Client: The target is the DUF3343 domain-containing protein from Blautia: MIRKKFPCAVLTFSTTTAAMSMEKKCGDYKIPGRLIPVPREITADCGLAWKMTAEDYEAYKQKIERLNLTVEQIVFVEL

The starting nanobody, numbered sequentially along its chain, is: EVQLVESGGGLVQAGGSLRLSCAASGRTGSIFSVGWFRQAPGKERTFVARITWLTGVTYYADSVKGRFTISRDNAKNTVYLQMNSLKPEDTAIYYCAADGLTSDGRLKSYWGQGTQVTVSS

A model of the two together, with the target as the first chain:
Amino acid sequence: MIRKKFPCAVLTFSTTTAAMSMEKKCGDYKIPGRLIPVPREITADCGLAWKMTAEDYEAYKQKIERLNLTVEQIVFVEL
Amino acid sequence: EVQLVESGGGLVQAGGSLRLSCAASGRTGSIFSVGWFRQAPGKERTFVARITWLTGVTYYADSVKGRFTISRDNAKNTVYLQMNSLKPEDTAIYYCAADGLTSDGRLKSYWGQGTQVTVSS
């Protein structure tokens, strides 16, 4: 079965603690998304990333900005 | 420390075209994408289009796909929005926004002052 891909924003983190903080704060502030393993398209390293649709990123990026999270990289990919 | 200046707004009849420009200056090295948003009177600001600064990957809101084109000119640090087949519902203040990451990993958005686009029927 071939999965349809959608435009997404993927936020990466240099530590697991930063990734968990993202998940906690997004849950608390009702920001859609979820943690995923970092896609190989972005890096071969192991780790966690925050995935959200491109649409949700654009709608919620001002809320995310106010959370003062520590983000390594933001990449736009189809997943 | 990043300044954005929009231009190109105005009054146009339905079916017409406008090209908006967003010139970026200052410490632009942290910017990873630039986009356009719009706000109609009494409405919330909504997303229109985005382009990644270095790679040129684009994303459009469904309401403008096929009519609007976002592009960039890296030599001029300028992003354009070509708006074709304009409709009265496209009437809004159009804002340019640049998204960056600070050296300590914080997402920071920089916004222009906006340019009015009015589409008459």
């Amino acid at each position: 079965m071939i999965r349809k891909k959608f435009p997404c924003a993927v936020l990466t983190f240099s530590t697991t603690t930063a990734a968990m903080s993202m998940e906690k704060k997004c849950g608390d502030y009702k920001i859609p998304g979820r943690l995923i393993p970092v896609p190989r398209e972005i890096t071969a390293d192991c780790g966690l990333a925050w995935k959200m649709t491109a649409e949700d990123y654009e709608a919620y990026k001002q809320k995310i900005e106010r959370l003062n999270l520590t983000v390594e990289q933001i990449v736009f990919v189809e997943l | 420390e990043v300044q954005l200046v929009e231009s190109g707004g105005g009054l146009v009849q339905a079916g017409g075209s406008l090209r908006l420009s967003c010139a970026a200056s200052g410490r632009t090295g942290s910017i990873f994408s630039v986009g356009w948003f719009r706000q109609a009177p009494g409405k919330e600001r909504t997303f229109v289009a985005r382009i990644t600064w270095l790679t040129g990957v684009t994303y459009y809101a469904d309401s403008v796909k096929g009519r609007f084109t976002i592009s960039r000119d890296n030599a001029k640090n300028t992003v354009y929005l070509q708006m074709n087949s304009l409709k009265p519902e496209d009437t809004a203040i159009y804002y340019c926004a640049a998204d960056g990451l600070t050296s300590d990993g914080r997402l920071k958005s920089y916004w222009g002052q906006g340019t009015q686009v009015t589409v008459s029927s």

Consultant: All structures and changes in binding here are predictions, not measurements.

Client: Binder Phe32 in CDR1 touches target Ile74 and Phe76, and Leu107 in CDR3 touches target Ile64 and Glu65. Is Phe32Ile/Leu107Trp a predicted improvement?

Consultant: No, it's a large step backward, with no reliable binding pose. Isoleucine may cover the hydrophobic strand less well, or tryptophan may crowd the target helix. The starting nanobody remains the working design.

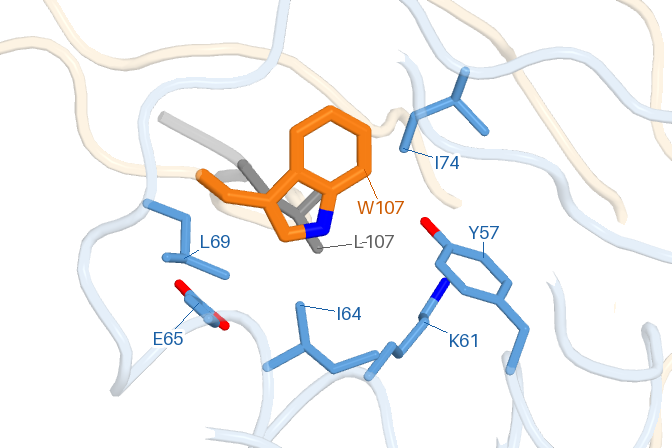
Leu107Trp near target Ile64 and Glu65, with the old side chain gray, the new one orange and target residues blue. The close-ups each come from a single predicted structure, whose polar contacts are dashed; only those that persist from model to model count as bonds in the text.

Client: Thr52 in CDR2 rests on target Phe76, and Arg106 in CDR3 on target Asn68. Tell me whether Thr52Asp/Arg106Pro affects binding.

Consultant: It seems to: predicted binding weakens sharply, and the placement becomes uncertain. Proline restricts the backbone and could distort CDR3, but this step cannot separate the mutations.

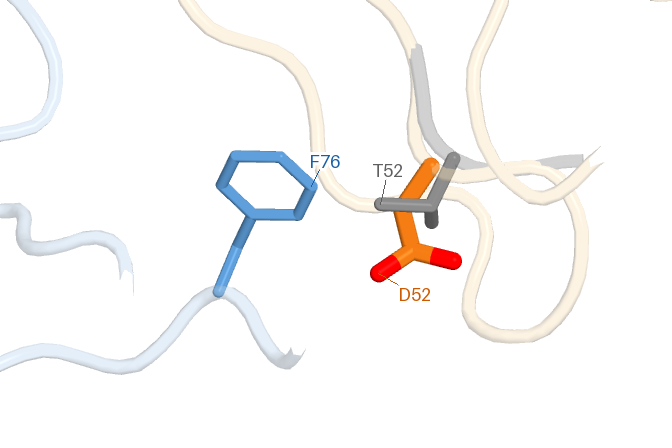
Thr52Asp beside target Phe76, overlaid on the working design's pose.

Client: Tyr59 in CDR2 contacts target Pro7, Ala54 and Glu55, while Gly105 in CDR3 bonds backbone to backbone with target Val71. Is Tyr59Phe/Gly105Asn likely to gain or lose affinity?

Consultant: Likely to lose it. Asn105 keeps the bond, and binder Arg106 gains one to the target's Asn68 backbone. However, Phe59 loses Glu55, and binder Leu101 leaves target Gln73 and Ile74. Replacing flexible glycine may shift the loop.

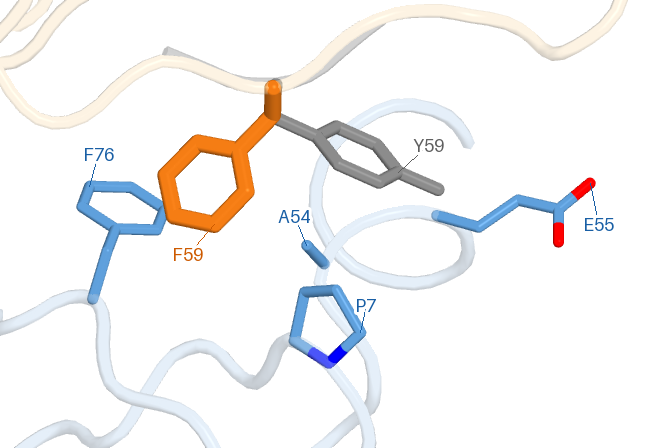
Tyr59Phe with target Pro7, Ala54, Glu55 and Phe76.

Client: Ser33 in CDR1 grazes target Phe76. Arg50 in CDR2 lies against that ring and forms a salt bridge with target Glu58. Does Ser33Ile/Arg50Lys improve on the working design?

Consultant: No, it's predicted to be far worse. Ile33 reaches Phe76, but Lys50 keeps only the salt bridge, and binder Phe47, Tyr59 and Arg106 each lose a contact. Arginine's broad, flat tip may supply packing that lysine cannot.

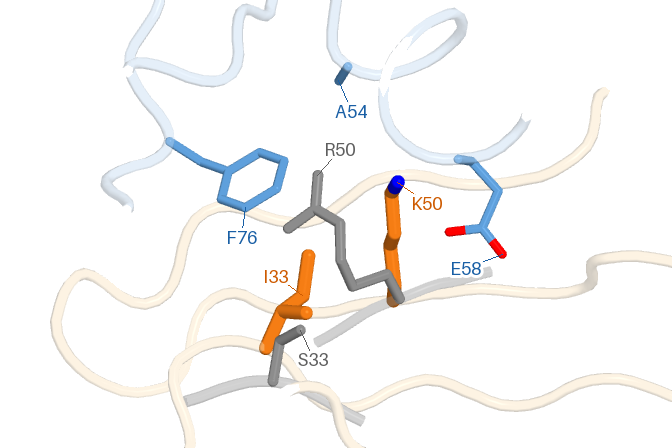
Ser33Ile/Arg50Lys with target Ala54, Glu58 and Phe76.

Client: Leu101 in CDR3 sits against target Val71, Gln73 and Ile74, and Tyr59 against target Pro7, Ala54 and Glu55. Does Tyr59Phe/Leu101Met affect binding?

Consultant: It seems to: modelled binding drops steeply, leaving no dependable pose. Both mutations look conservative, but leucine's branched shape or tyrosine's hydroxyl may matter to the fit.

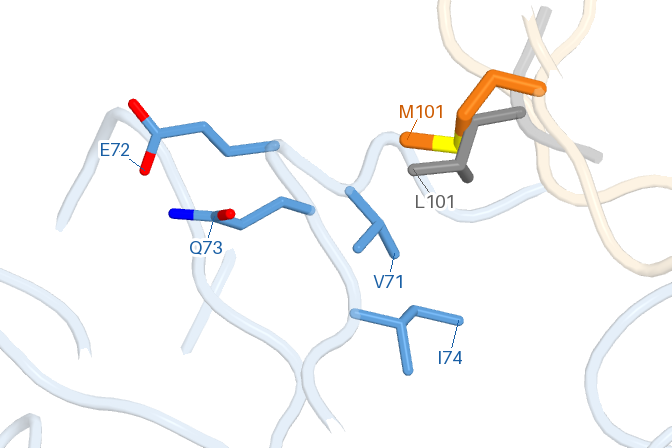
Leu101Met beside target Val71, Glu72, Gln73 and Ile74.

Client: In CDR3, Gly105 and Ser109 make backbone hydrogen bonds to target Val71 and Glu65, respectively. Assess the likely affinity of Gly105Tyr/Ser109Trp.

Consultant: A large loss is likely, and no convincing complex emerges. Big rings may not fit where the binder's backbone comes so close to the target.

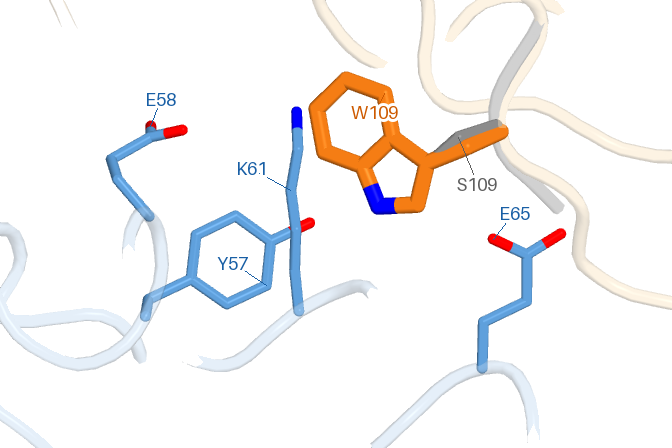
Ser109Trp near target Lys61 and Glu65, overlaid on the working design's pose.

Client: Phe32 covers target Ile74 and Phe76, and Tyr59 meets target Pro7, Ala54 and Glu55. Is Phe32Leu/Tyr59Phe an improvement?

Consultant: No, the prediction is much worse. Leu32 loses Phe76, Phe59 loses Pro7, and binder Leu101 slips off target Gln73. An aromatic ring at binder position 32 may span the strand better, though the missing hydroxyl could also contribute.

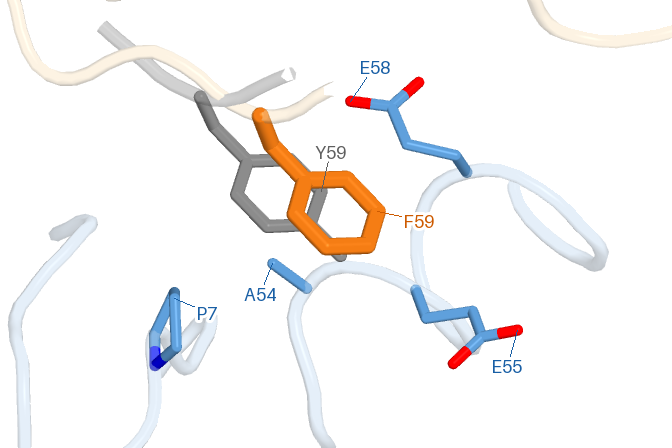
Tyr59Phe with target Pro7, Ala54, Glu55 and Glu58.

Client: Gly105 bonds to the backbone of target Val71, and Lys108 in CDR3 just brushes target Glu65. Tell me whether Gly105Asp/Lys108Ala changes binding.

Consultant: It seems to: predicted binding falls greatly, with no trustworthy pose. Adding a negative charge and removing a positive one may be unfavorable near this glutamate-rich surface, and losing glycine may strain the loop.

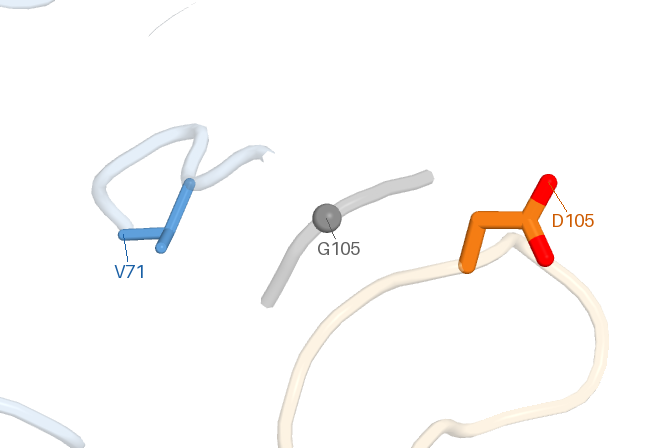
Gly105Asp beside target Val71, overlaid on the working design's pose.

Client: Tyr59 touches target Pro7, Ala54 and Glu55; Arg106, target Asn68; and Leu107, target Ile64 and Glu65. Should Tyr59Ile/Arg106Gln/Leu107Arg gain or lose affinity?

Consultant: It's likely to lose a great deal, and its position on the target is unresolved. Losing the ring at 59 or placing a charge near hydrophobic Ile64 could be responsible.

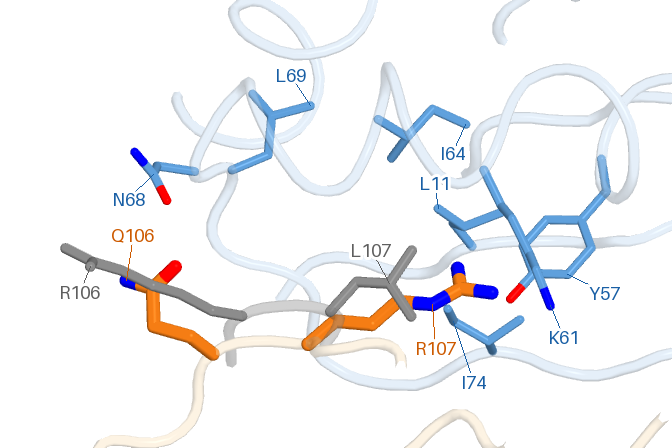
Arg106Gln/Leu107Arg near target Lys61, Ile64 and Asn68, overlaid on the working design's pose.

Client: Does Tyr59Arg/Gly105Ser beat the working design? Tyr59 lies on target Pro7, Ala54 and Glu55, and Gly105 pairs with target Val71.

Consultant: No, it's a major predicted setback. Ser105 keeps the backbone bond, but Arg59 retains only Ala54. Binder Phe32 loses target Phe76, and binder Leu101 loses target Gln73. A new salt bridge from binder Lys108 to target Glu65 apparently cannot offset the lost packing.

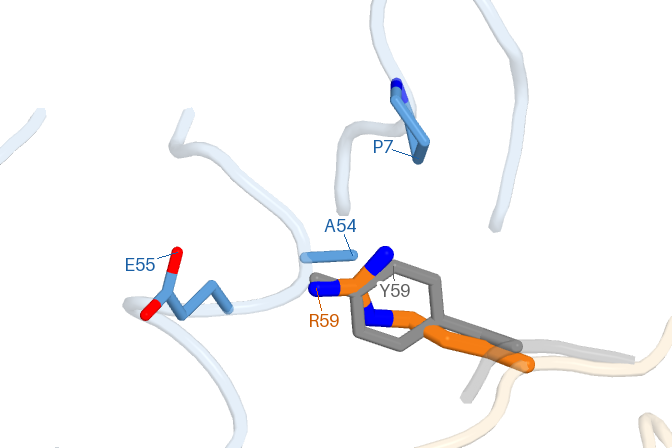
Tyr59Arg with target Pro7, Ala54 and Glu55.

Client: Val57 in CDR2 has no consistent contact, Arg106 touches target Asn68, and Ser109 bonds through the backbone to target Glu65. Does Val57Phe/Arg106Gln/Ser109Thr affect binding?

Consultant: It seems to: predicted binding improves, and this becomes the working design. Phe57 packs against target Pro7, Phe76, Val77 and Glu78, plausibly covering unused surface. Gln106 hydrogen-bonds to the backbone of target Asn68 and Leu69, and Thr109 adds bonds to target Lys61 and Glu65. Binder Tyr59 trades Glu55 for a hydrogen bond with target Glu58, while Leu107 loses Ile64. Any of the mutations could contribute.

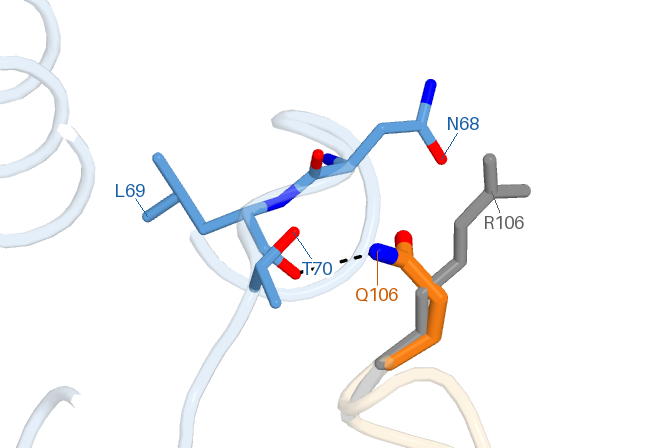
Arg106Gln beside target Asn68, Leu69 and Thr70.

Client: Thr52 rests on target Phe76, and Asp104 in CDR3 hardly reaches target Thr70. Assess whether Thr52Asp/Asp104Lys gains or loses affinity.

Consultant: It's likely to gain, and both mutations carry forward. Asp52 keeps the packing and adds a hydrogen bond to Phe76's backbone. Binder Ser33 also settles against Phe76, while Gln106 loses its Leu69 bond. Lys104 stays peripheral, though its charge may suit the acidic surroundings. Thr52Asp's earlier loss may therefore reflect its proline partner or the different background.

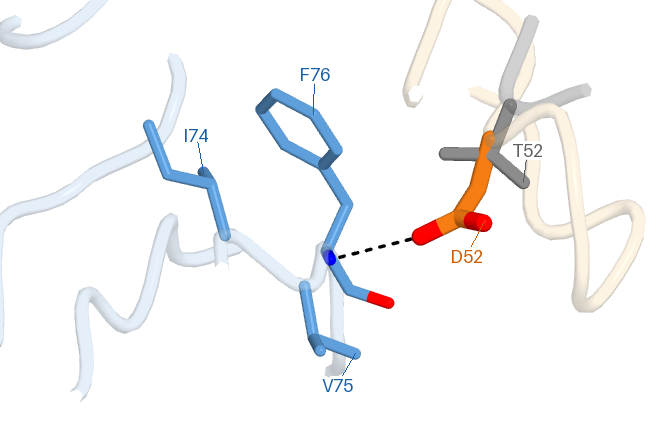
Thr52Asp with target Ile74, Val75 and Phe76.

Client: Asp52 packs against and bonds to target Phe76. Tyr59 now contacts target Pro7, Ala54, Glu58 and Phe76. Is Asp52Glu/Tyr59Arg an improvement?

Consultant: No, it's computed to be far worse. Glu52 still touches Phe76 but loses the backbone bond, perhaps because it is too long. Arg59 meets only Ala54 and Glu55, giving up the tyrosine's hydrogen bond to Glu58. Binder Ser33 loses Phe76, and Thr109 its Lys61 bond.

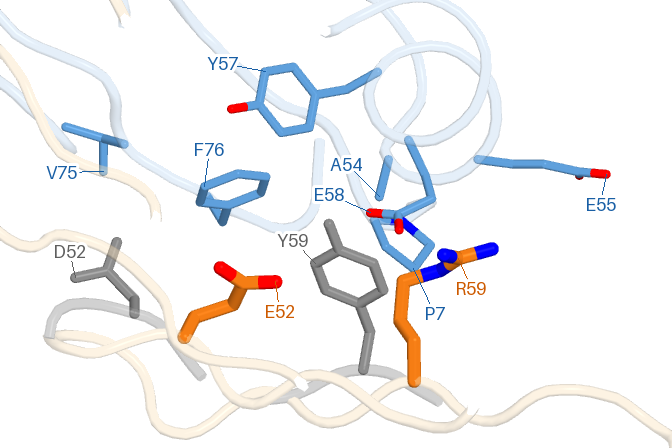
Asp52Glu/Tyr59Arg with target Pro7, Ala54, Glu55, Glu58 and Phe76.

Client: Thr55 in CDR2 skims target Phe76, and Thr109 hydrogen-bonds to target Lys61 and Glu65. Tell me whether Thr55Asn/Thr109Ser affects binding.

Consultant: It doesn't appear to in the predictions, so the working design stands. Asn55 gains a bond to Phe76's backbone, while Ser109 keeps Lys61 but holds Glu65 only through the backbone. The gain and loss may cancel.

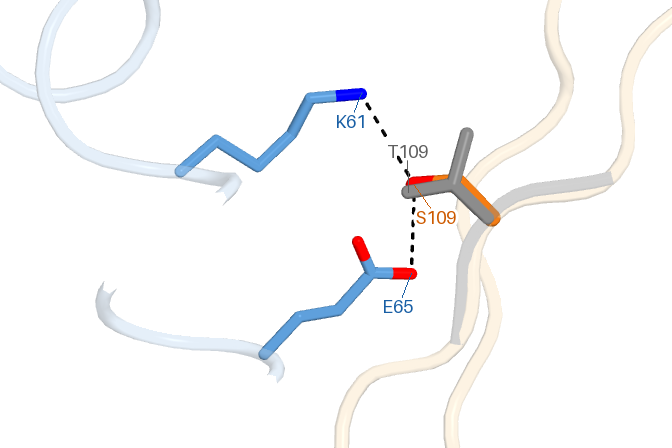
Thr109Ser with target Lys61 and Glu65.

Client: Trp53 in CDR2 has no lasting target contact, and Thr55 only grazes target Phe76. Is Trp53Leu/Thr55Asn likely to gain or lose affinity?

Consultant: Likely to gain, making this the working design. Asn55 again bonds to Phe76's backbone, this time with Thr109 intact, which may explain the difference. Leu53 makes no regular contact either, so the contacts don't reveal its part.

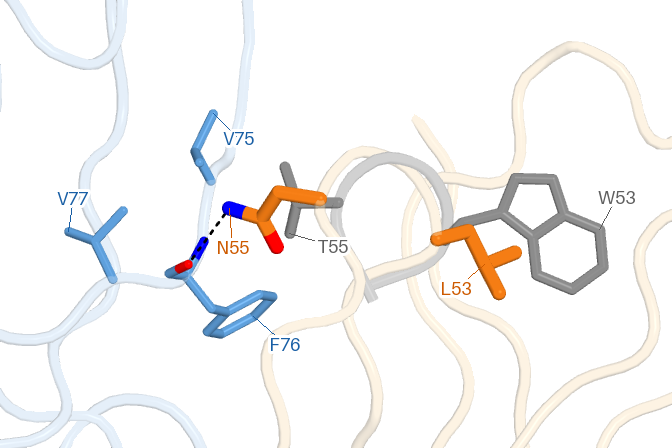
Trp53Leu/Thr55Asn near target Val75, Phe76 and Val77.

Client: Ser33 touches target Phe76; Tyr59, target Pro7, Ala54, Glu58 and Phe76; and Leu101, target Val71, Gln73 and Ile74. Does Ser33Asn/Tyr59Arg/Leu101Tyr improve things?

Consultant: No, it's a large predicted step backward, without a credible pose. Larger residues at 33 and 101 may crowd the strand, and arginine may again fail to replace the tyrosine's packing.

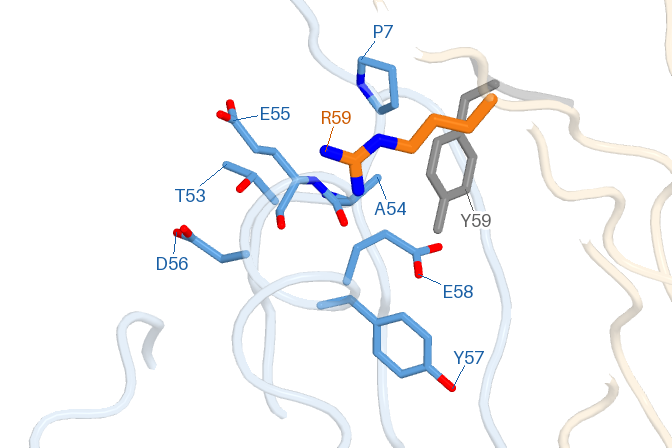
Tyr59Arg near target Pro7, Ala54 and Glu58, overlaid on the working design's pose.

Client: Which design is best overall?

Consultant: The one carrying Thr52Asp/Trp53Leu/Thr55Asn/Val57Phe/Asp104Lys/Arg106Gln/Ser109Thr. It is predicted to bind far better than the start, with a confidently modelled interface: EVQLVESGGGLVQAGGSLRLSCAASGRTGSIFSVGWFRQAPGKERTFVARIDLLNGFTYYADSVKGRFTISRDNAKNTVYLQMNSLKPEDTAIYYCAADGLTSKGQLKTYWGQGTQVTVSS

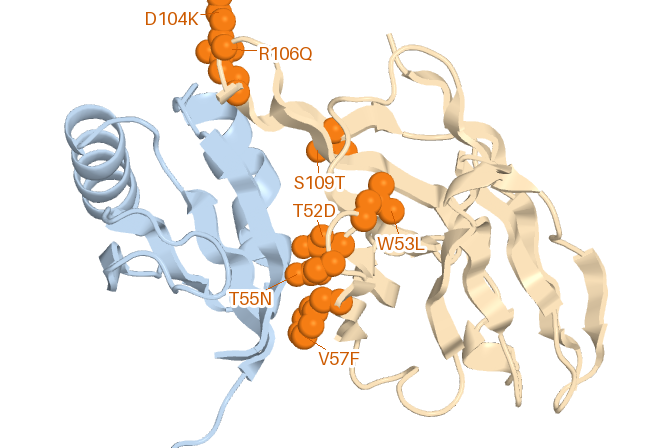
The final complex, with the target pale blue, the binder pale orange and side chains that differ from the start as orange spheres.

Client: What does this target want from a binder?

Consultant: The predictions favor surrounding target Phe76 with both packing and hydrogen bonds. Aromatic binder residues Phe32, Phe57 and Tyr59 meet it, along with small Ser33 and Arg50, while short, polar Asp52 and Asn55 bond to its backbone.

On the target's helical face, they favor complementary charges and hydroxyls: binder Arg50 and Tyr59 for Glu58, Asp99 for Lys61 and Tyr57, and Thr109 for Lys61 and Glu65. Binder Phe47 and Leu107 add packing there. In CDR3, Leu101 fits against target Val71, Gln73 and Ile74, Gly105 pairs with Val71's backbone, and Gln106 rests on Asn68.

They argue against replacing binder Phe32, Arg50, Tyr59, Leu101, Gly105 or Leu107, lengthening Asp52, or introducing proline or bulky rings into the contacting stretch of CDR3. Every mutation comes with others, so these cautions are inferences. The predicted gains keep that core and add contacts around it.